The target is large ribosomal subunit protein uL14c.

Target sequence: MIQPQTHLNVADNSGARELMCIRIIGASNRRYARIGDVIVAVIKEAIPNTPLERSEVIRAVVVRTCKELKRDNGMIIRYDDNAAVIIDQEGNPKGTRIFGAIARELRQKFAKIVSLAPEVL

Starting nanobody sequence: DVQLVESGGGLVQAGGSLRLSCAASGFTYDPDIMYWGRQAPGKGREWVSGISDDGDQIAYASSVKGRFTISRDNAKNTLYLQMNNLKPEDTALYYCARAPRLVSLFQYWGQGTQVTVSS

The two are predicted to dock like this:
């Protein structure tokens, strides 16, 4: 489950490797972030000599979660990790590549992120 | 024009306590997350603690968890950091910042208040 203090992997090539969630955007009645939610997070690990630095606060979209997701056809899907893609001020991905599978539920609101993913489940 | 003004820093002996304040003005204080960061001499910036607009979502860096308490008073547009059991490693320039709710807004940082913890 993704909530404040939860660590997430970064599923893009933006330069960050690990995040910690500090706020879930739009979650006044919810305790947990879901796939497609935007979080405010702090960078916990980053690749040296990249524009992103440890302790920098950024926005990211949740693209995978360990929490089970029930789809309209009754199928249940669960990913192996909690992962997010870092986005800029306008909601566009900061990286140019997405690593691993991401959820198809992202297509409606984050089509650009989906277009960069190698696999959409 | 948004301004963040920190206060409450000073010199304190190890084991002591300080309470930092961050007054926000200039006007939109449309609720969003606020946070404290710090920068020690010769080191990079470190995120310390953050709190959501309603106070329900709070997070701490592992280095301060259990010793520091973040809070806010929305009627006064003020963010606080209660720092207990201070250590020399906590010596830094402490600054507050506002994380924008909308992607198009600038992040805003204050100029900071110095905390010096003597051993």
């Amino acid at each position: 489950m993704i909530q404040p203090q939860t660590h997430l992997n970064v599923a893009d090539n933006s330069g960050a490797r690990e995040l910690m969630c500090i706020r879930i955007i739009g979650a006044s009645n919810r305790r947990y972030a879901r796939i497609g939610d935007v979080i405010v997070a702090v960078i916990k690990e980053a690749i040296p000599n990249t524009p992103l630095e440890r302790s920098e606060v950024i926005r990211a979209v949740v693209v995978r979660t360990c929490k089970e997701l029930k789809r309209d056809n009754g199928m249940i899907i669960r990913y192996d990790d909690n992962a997010a893609v870092i986005i800029d001020q306008e909601g566009n991905p900061k990286g140019t590549r997405i690593f691993g599978a991401i959820a198809r539920e992202l297509r409606q609101k984050f089509a650009k992120i989906v277009s960069l993913a190698p696999e959409v489940l | 024009d948004v301004q963040l003004v920190e206060s409450g820093g000073g010199l304190v002996q190890a084991g002591g306590s300080l309470r930092l304040s961050c007054a926000a003005s200039g006007f939109t204080y449309d609720p969003d997350i606020m946070y404290w960061g710090r920068q020690a001499p010769g080191k990079g910036r470190e995120w310390v603690s953050g709190i959501s607009d309603d106070g329900d979502q709070i997070a701490y860096a592992s280095s301060v968890k259990g010793r520091f308490t973040i809070s806010r008073d929305n009627a006064k547009n003020t963010l606080y950091l209660q720092m207990n059991n201070l250590k020399p490693e906590d010596t830094a320039l402490y600054y507050c910042a506002r994380a924008p709710r909308l992607v198009s807004l600038f992040q805003y940082w204050g100029q900071g208040t110095q905390v010096t913890v003597s051993s």

All structures and binding effects described here are computed predictions, not laboratory measurements.

The first trial makes the substitution Y35H in the binder's CDR1 (numbering is sequential along each chain), where Tyr35 rests against target Val57. Computed binding goes down. The variant cannot be placed reliably, but the smaller, more polar histidine probably covers valine less well.

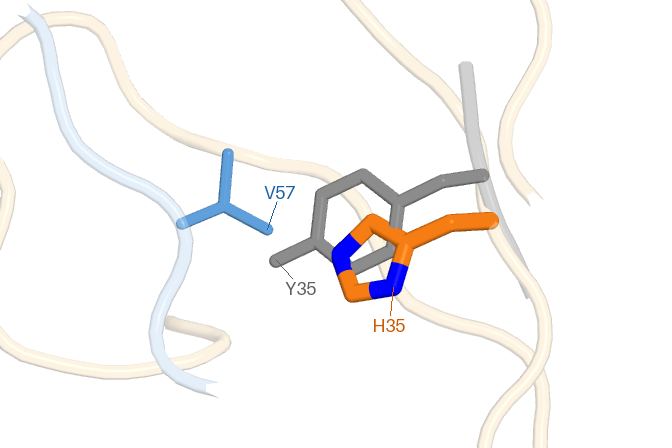
Y35H beside target Val57, with the old side chain in gray, the new one in orange and target residues in blue. The close-ups each come from a single predicted structure, whose polar contacts are dashed; the text follows the consensus of the predictions, so the two can differ.

Next comes S52Y+A59I in CDR2. Ser52 lies against target Arg23, and Ala59 against target Gln5 and Ile22. Computed binding drops sharply, and no clear binding arrangement emerges. Both substitutions add bulk, so crowding at either site could be responsible.

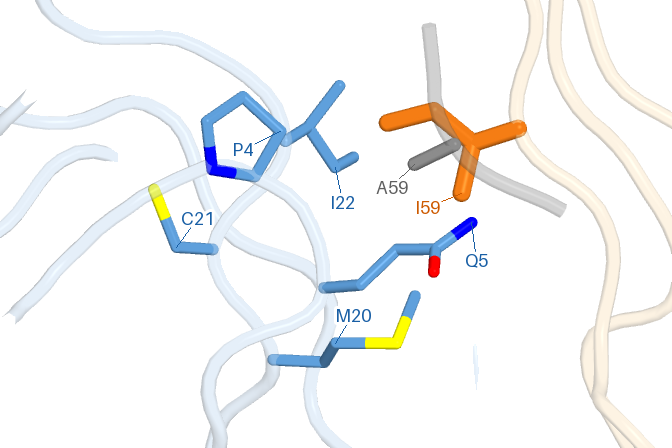
A59I among target Pro4, Gln5, Met20, Cys21 and Ile22.

D32Y+Y35P replaces Asp32, which forms salt bridges with target Arg23 and Arg59, and the tyrosine on target Val57. The result is a large fall in computed binding. The new contacts are uncertain: losing the acid may matter, or proline may distort the binder's backbone.

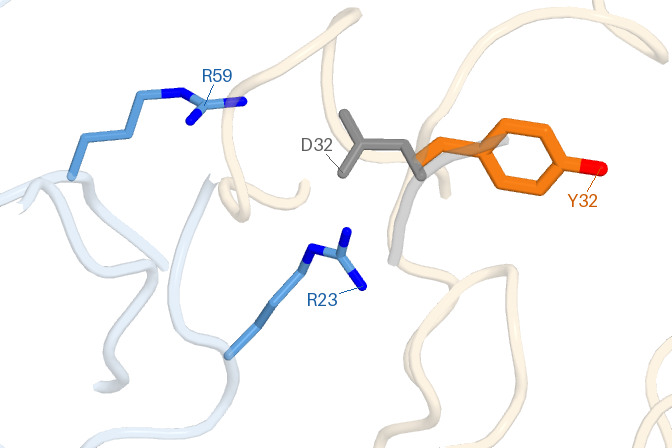
D32Y near target Arg23 and Arg59, with the variant superimposed on the baseline pose.

I33L alters a CDR1 residue that touches target Arg23 and Val40. Computed binding goes up, making this variant the baseline, the design on which further trials build. Leu33 keeps both contacts and also reaches target Ile22. Moving the branch point away from the backbone probably improves the fit against these strand residues.

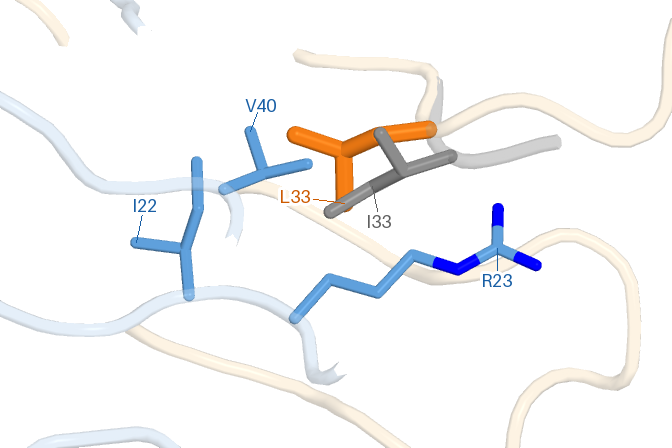
I33L with target Ile22, Arg23 and Val40.

In M34S+A99I, CDR1's Met34 has no lasting target contact, while CDR3's Ala99 only grazes target Val57. Computed binding rises greatly, and both substitutions are kept. Ile99 now sits against Val57, Ser34 stays off the target, and binder Asp32 gains a backbone hydrogen bond with target Arg23 and contact with Ile25. Better hydrophobic coverage is a plausible cause, though Ser34 could contribute indirectly.

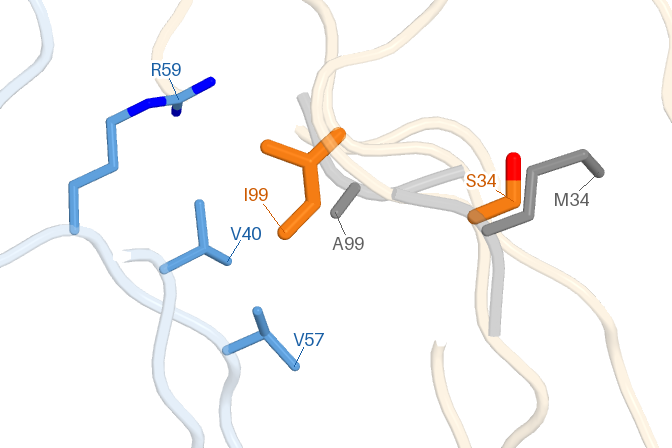
M34S+A99I with target Val40, Val57 and Arg59.

S52W changes only the serine beside target Arg23. Computed binding goes far down. No dependable pose is found, which suggests that this site has too little room for a large ring, in keeping with the earlier trial containing Tyr52.

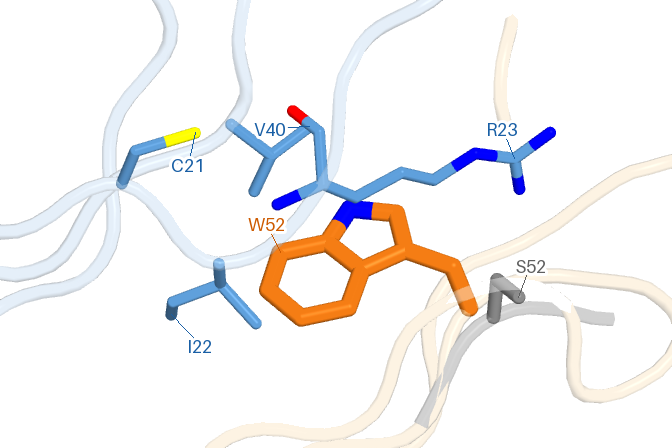
S52W superimposed on the baseline pose, near target Cys21, Ile22, Arg23 and Val40.

L33W+Q57Y spans CDR1 and CDR2. In this baseline Leu33 touches target Ile22 and Val40, while Gln57 lies along target Pro4, Arg23 and Ile24 and hydrogen bonds to the Ile24 backbone. A steep drop in computed binding follows, with the binder's placement unresolved. Tryptophan may be too large, or tyrosine may fail to replace glutamine's hydrogen bond.

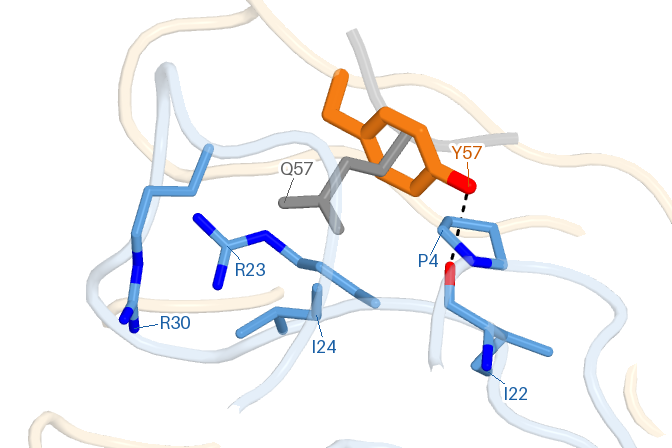
Q57Y with target Pro4, Ile22, Arg23, Ile24 and Arg30.

D53R+A59H replaces Asp53, a salt bridge partner of target Arg23, and Ala59, which touches target Ile22. Computed binding falls heavily. There is no trustworthy structure to inspect, but an arginine facing Arg23 would be expected to repel it, and histidine may crowd Ile22.

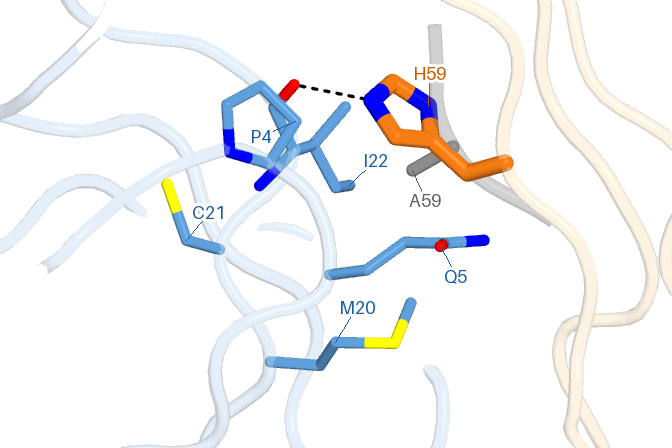
A59H among target Pro4, Gln5, Met20, Cys21 and Ile22.

D56E+R101D involves CDR2's Asp56, which has no stable target partner, and CDR3's Arg101, which by now only brushes target Arg59. Computed binding goes up, and the pair joins the baseline. Glu56 forms a salt bridge with Arg31 in a target loop, while Asp101 makes no persistent contact. Binder Leu33 and Leu102 gain contact with target Arg23, although Asp32 loses its bridge to target Arg59. Glutamate's longer reach may help, as may a more negative CDR3 near this arginine-rich surface.

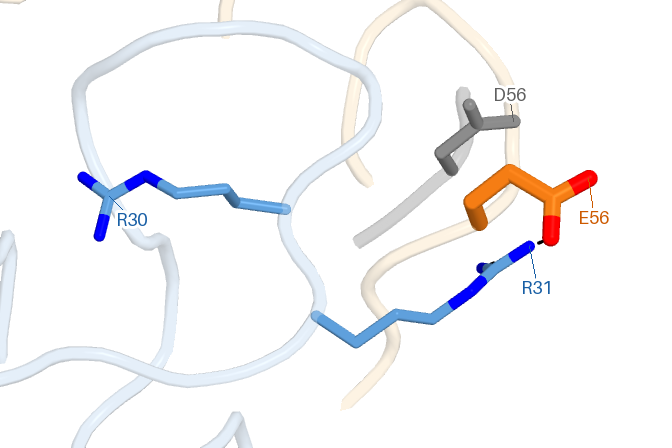
D56E near target Arg30 and Arg31.

L33F puts a ring in place of the leucine now touching target Ile22 and Arg23. Computed binding holds about steady, so leucine stays. Phe33 meets the same residues and apparently does the same job.

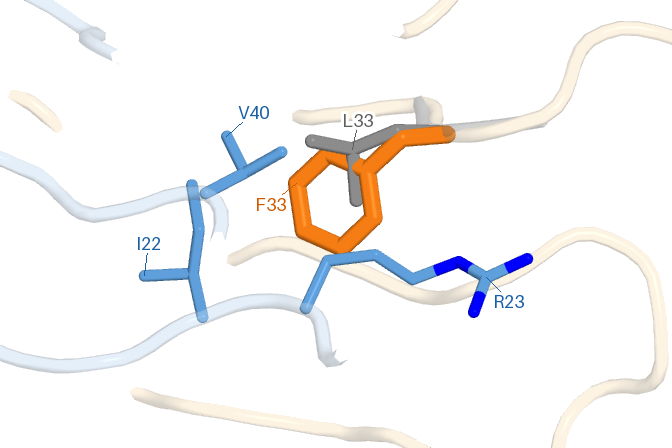
L33F with target Ile22, Arg23 and Val40.

E56D+S104T shortens the glutamate paired with target Arg31 and changes a CDR3 serine that skims target Gln89. There is little change in computed binding, and the baseline stands. The salt bridge disappears, while Thr104 remains marginal. Unless threonine compensates, that bridge seems to be worth little, hinting that R101D mattered in the earlier gain.

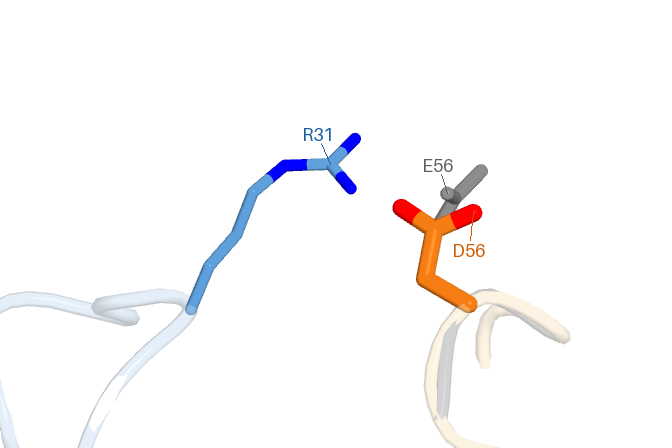
E56D beside target Arg31.

Q57Y+I58F changes the glutamine bonded to the target's Ile24 backbone and its neighbor Ile58, which lightly touches target Pro4 and Gln5. Computed binding declines. Tyr57 retains the packing but bonds to the backbone of target Arg30 instead, and Phe58 stays peripheral. The new bond may be a poor replacement, though the two substitutions cannot be separated here.

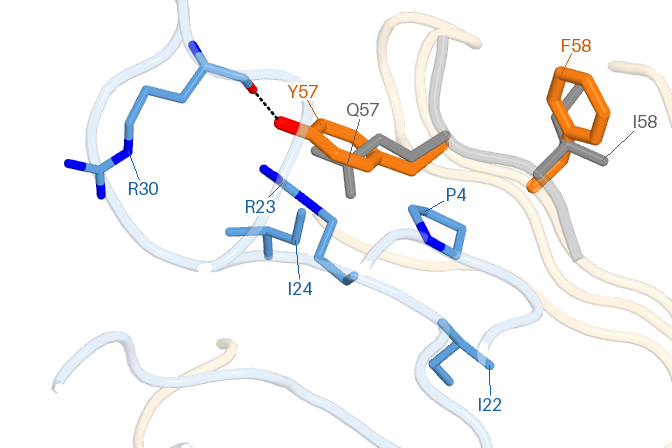
Q57Y+I58F with target Pro4, Ile22, Arg23, Ile24 and Arg30.

Q57F replaces that same glutamine, on target Pro4, Arg23 and Ile24, by itself. This sends computed binding far down. Phe57 has no side-chain hydrogen bond to offer and shifts toward target Gln5, Met20 and Ile22. Binder framework residue Trp47 loses its contact with Ile22 and its backbone hydrogen bond with target Ser55. Glutamine's bond to Ile24 therefore probably helps position the wider interface.

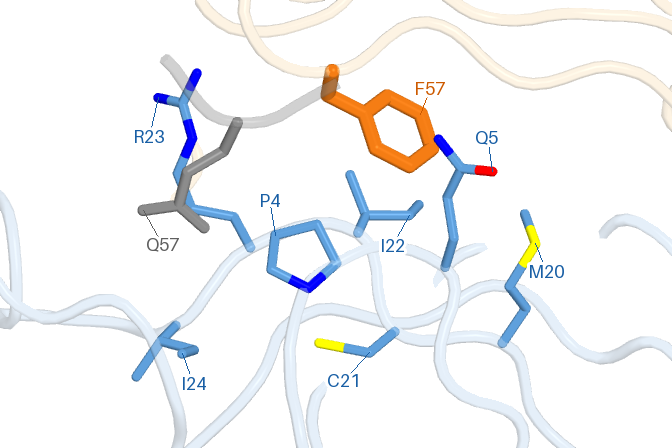
Q57F with target Pro4, Gln5 and Met20 through Ile24.

V103D+Q107G alters CDR3, where Val103 leans on target Gln89 and Gln107 scarcely reaches target Val57. Computed binding is essentially unchanged, and neither substitution is kept. Asp103 makes a salt bridge and a backbone hydrogen bond with target Arg59, while Gly107 has no regular partner. The cost of stripping water from the acid, along with lost packing, may cancel the new bonds.

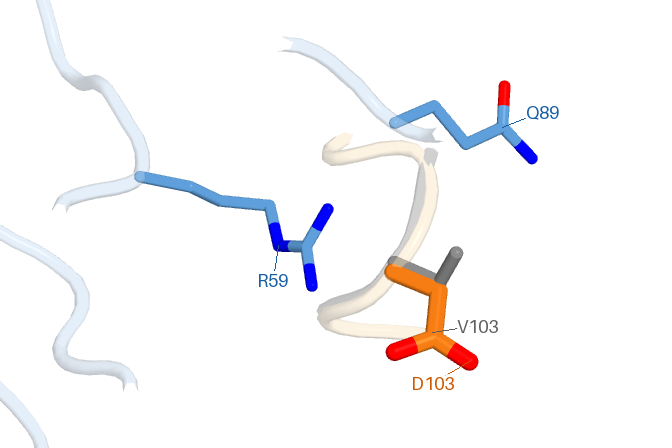
V103D with target Arg59 and Gln89.

Q57W+V103N exchanges the glutamine bonded to target Ile24 and the valine on target Gln89. Computed binding goes down by a wide margin. The complex is too uncertain to assign contacts, but the result fits the other aromatic replacements of Gln57, without ruling out a cost from Asn103.

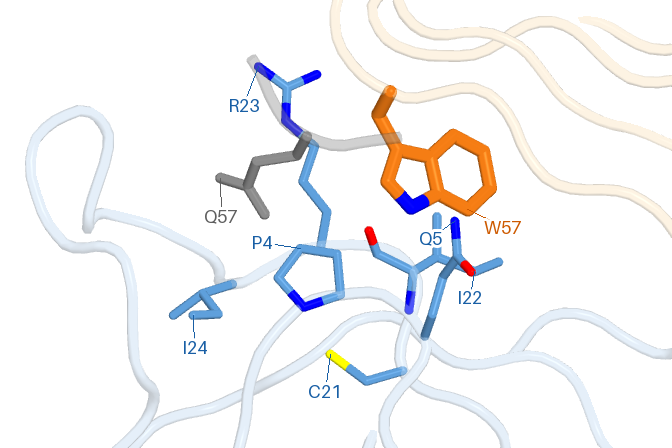
Q57W with target Pro4, Gln5 and Cys21 through Ile24.

L33Y+D54Q changes the leucine on target Ile22 and Arg23, plus a CDR2 aspartate with no consistent target contact. Computed binding stays roughly level, leaving the baseline in place. Tyr33 keeps the packing and adds a hydrogen bond to the Ile22 backbone, while Gln54 remains unengaged. Binder Ala59 loses contact with target Gln5, which may offset the added bond.

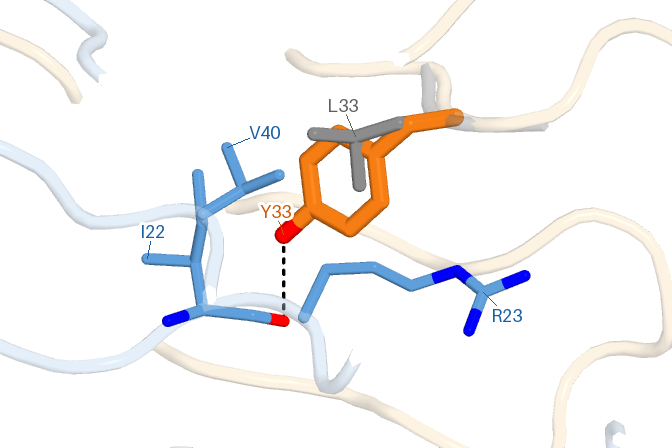
L33Y with target Ile22, Arg23 and Val40.

D32T+A59V replaces Asp32, which has a backbone hydrogen bond with target Arg23, and Ala59, which meets target Gln5 and Ile22. Computed binding goes down. Thr32 hardly reaches Arg23. Val59 adds contacts with target Pro4 and Met20, but binder Gln57 no longer packs against target Ile24. Valine may wedge CDR2 out of position, or the missing negative charge may be the cause.

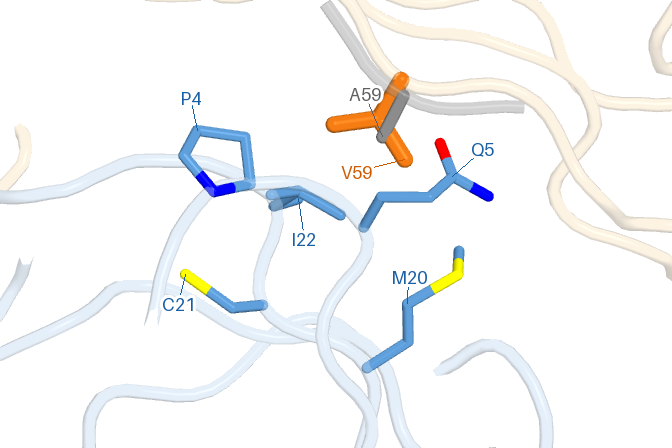
A59V among target Pro4, Gln5, Met20, Cys21 and Ile22.

The best design of the series carries I33L+M34S+D56E+A99I+R101D. Its computed binding is far above that of the start, and its interface is predicted with confidence.

Final sequence: DVQLVESGGGLVQAGGSLRLSCAASGFTYDPDLSYWGRQAPGKGREWVSGISDDGEQIAYASSVKGRFTISRDNAKNTLYLQMNNLKPEDTALYYCARIPDLVSLFQYWGQGTQVTVSS

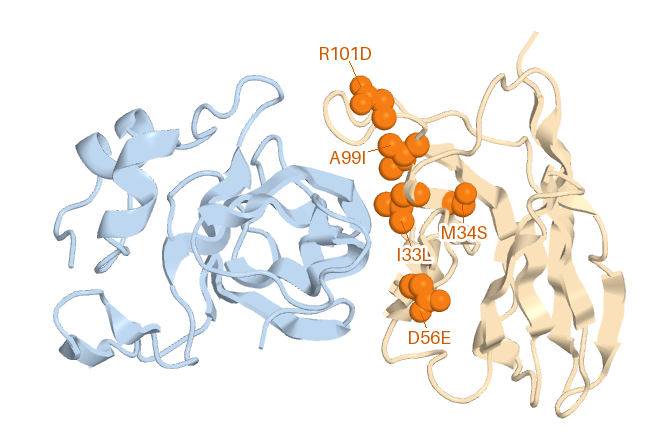
The final complex, with the target in pale blue, the binder in pale orange and side chains that differ from the start as orange spheres.

The predictions favor a binder that covers the target's hydrophobic strand residues and places acids near its arginines. Target Arg23 is central, meeting binder Asp32, Leu33, Ser52, Asp53, Gln57 and Leu102. Binder Trp47 covers target Met20, Ile22 and Val42, while Tyr35 and Leu105 cover target Val57. Trp47, Leu102 and Leu105 are never varied, so their importance is inferred from contacts alone.

On the binder, the favored pattern is glutamine at 57, tyrosine at 35, a small residue at 52, and leucine at 33, where phenylalanine does about as well. Paired trials also support acids at 32 and 53, alanine at 59, Ser34 with Ile99, and Glu56 with Asp101. The predictions argue against aromatic rings at 52 and 57 and, less directly, against bulk at 59 or a positive charge at 53. An extra salt bridge or hydrogen bond does not reliably raise computed binding, so each one should be weighed against the contacts it displaces.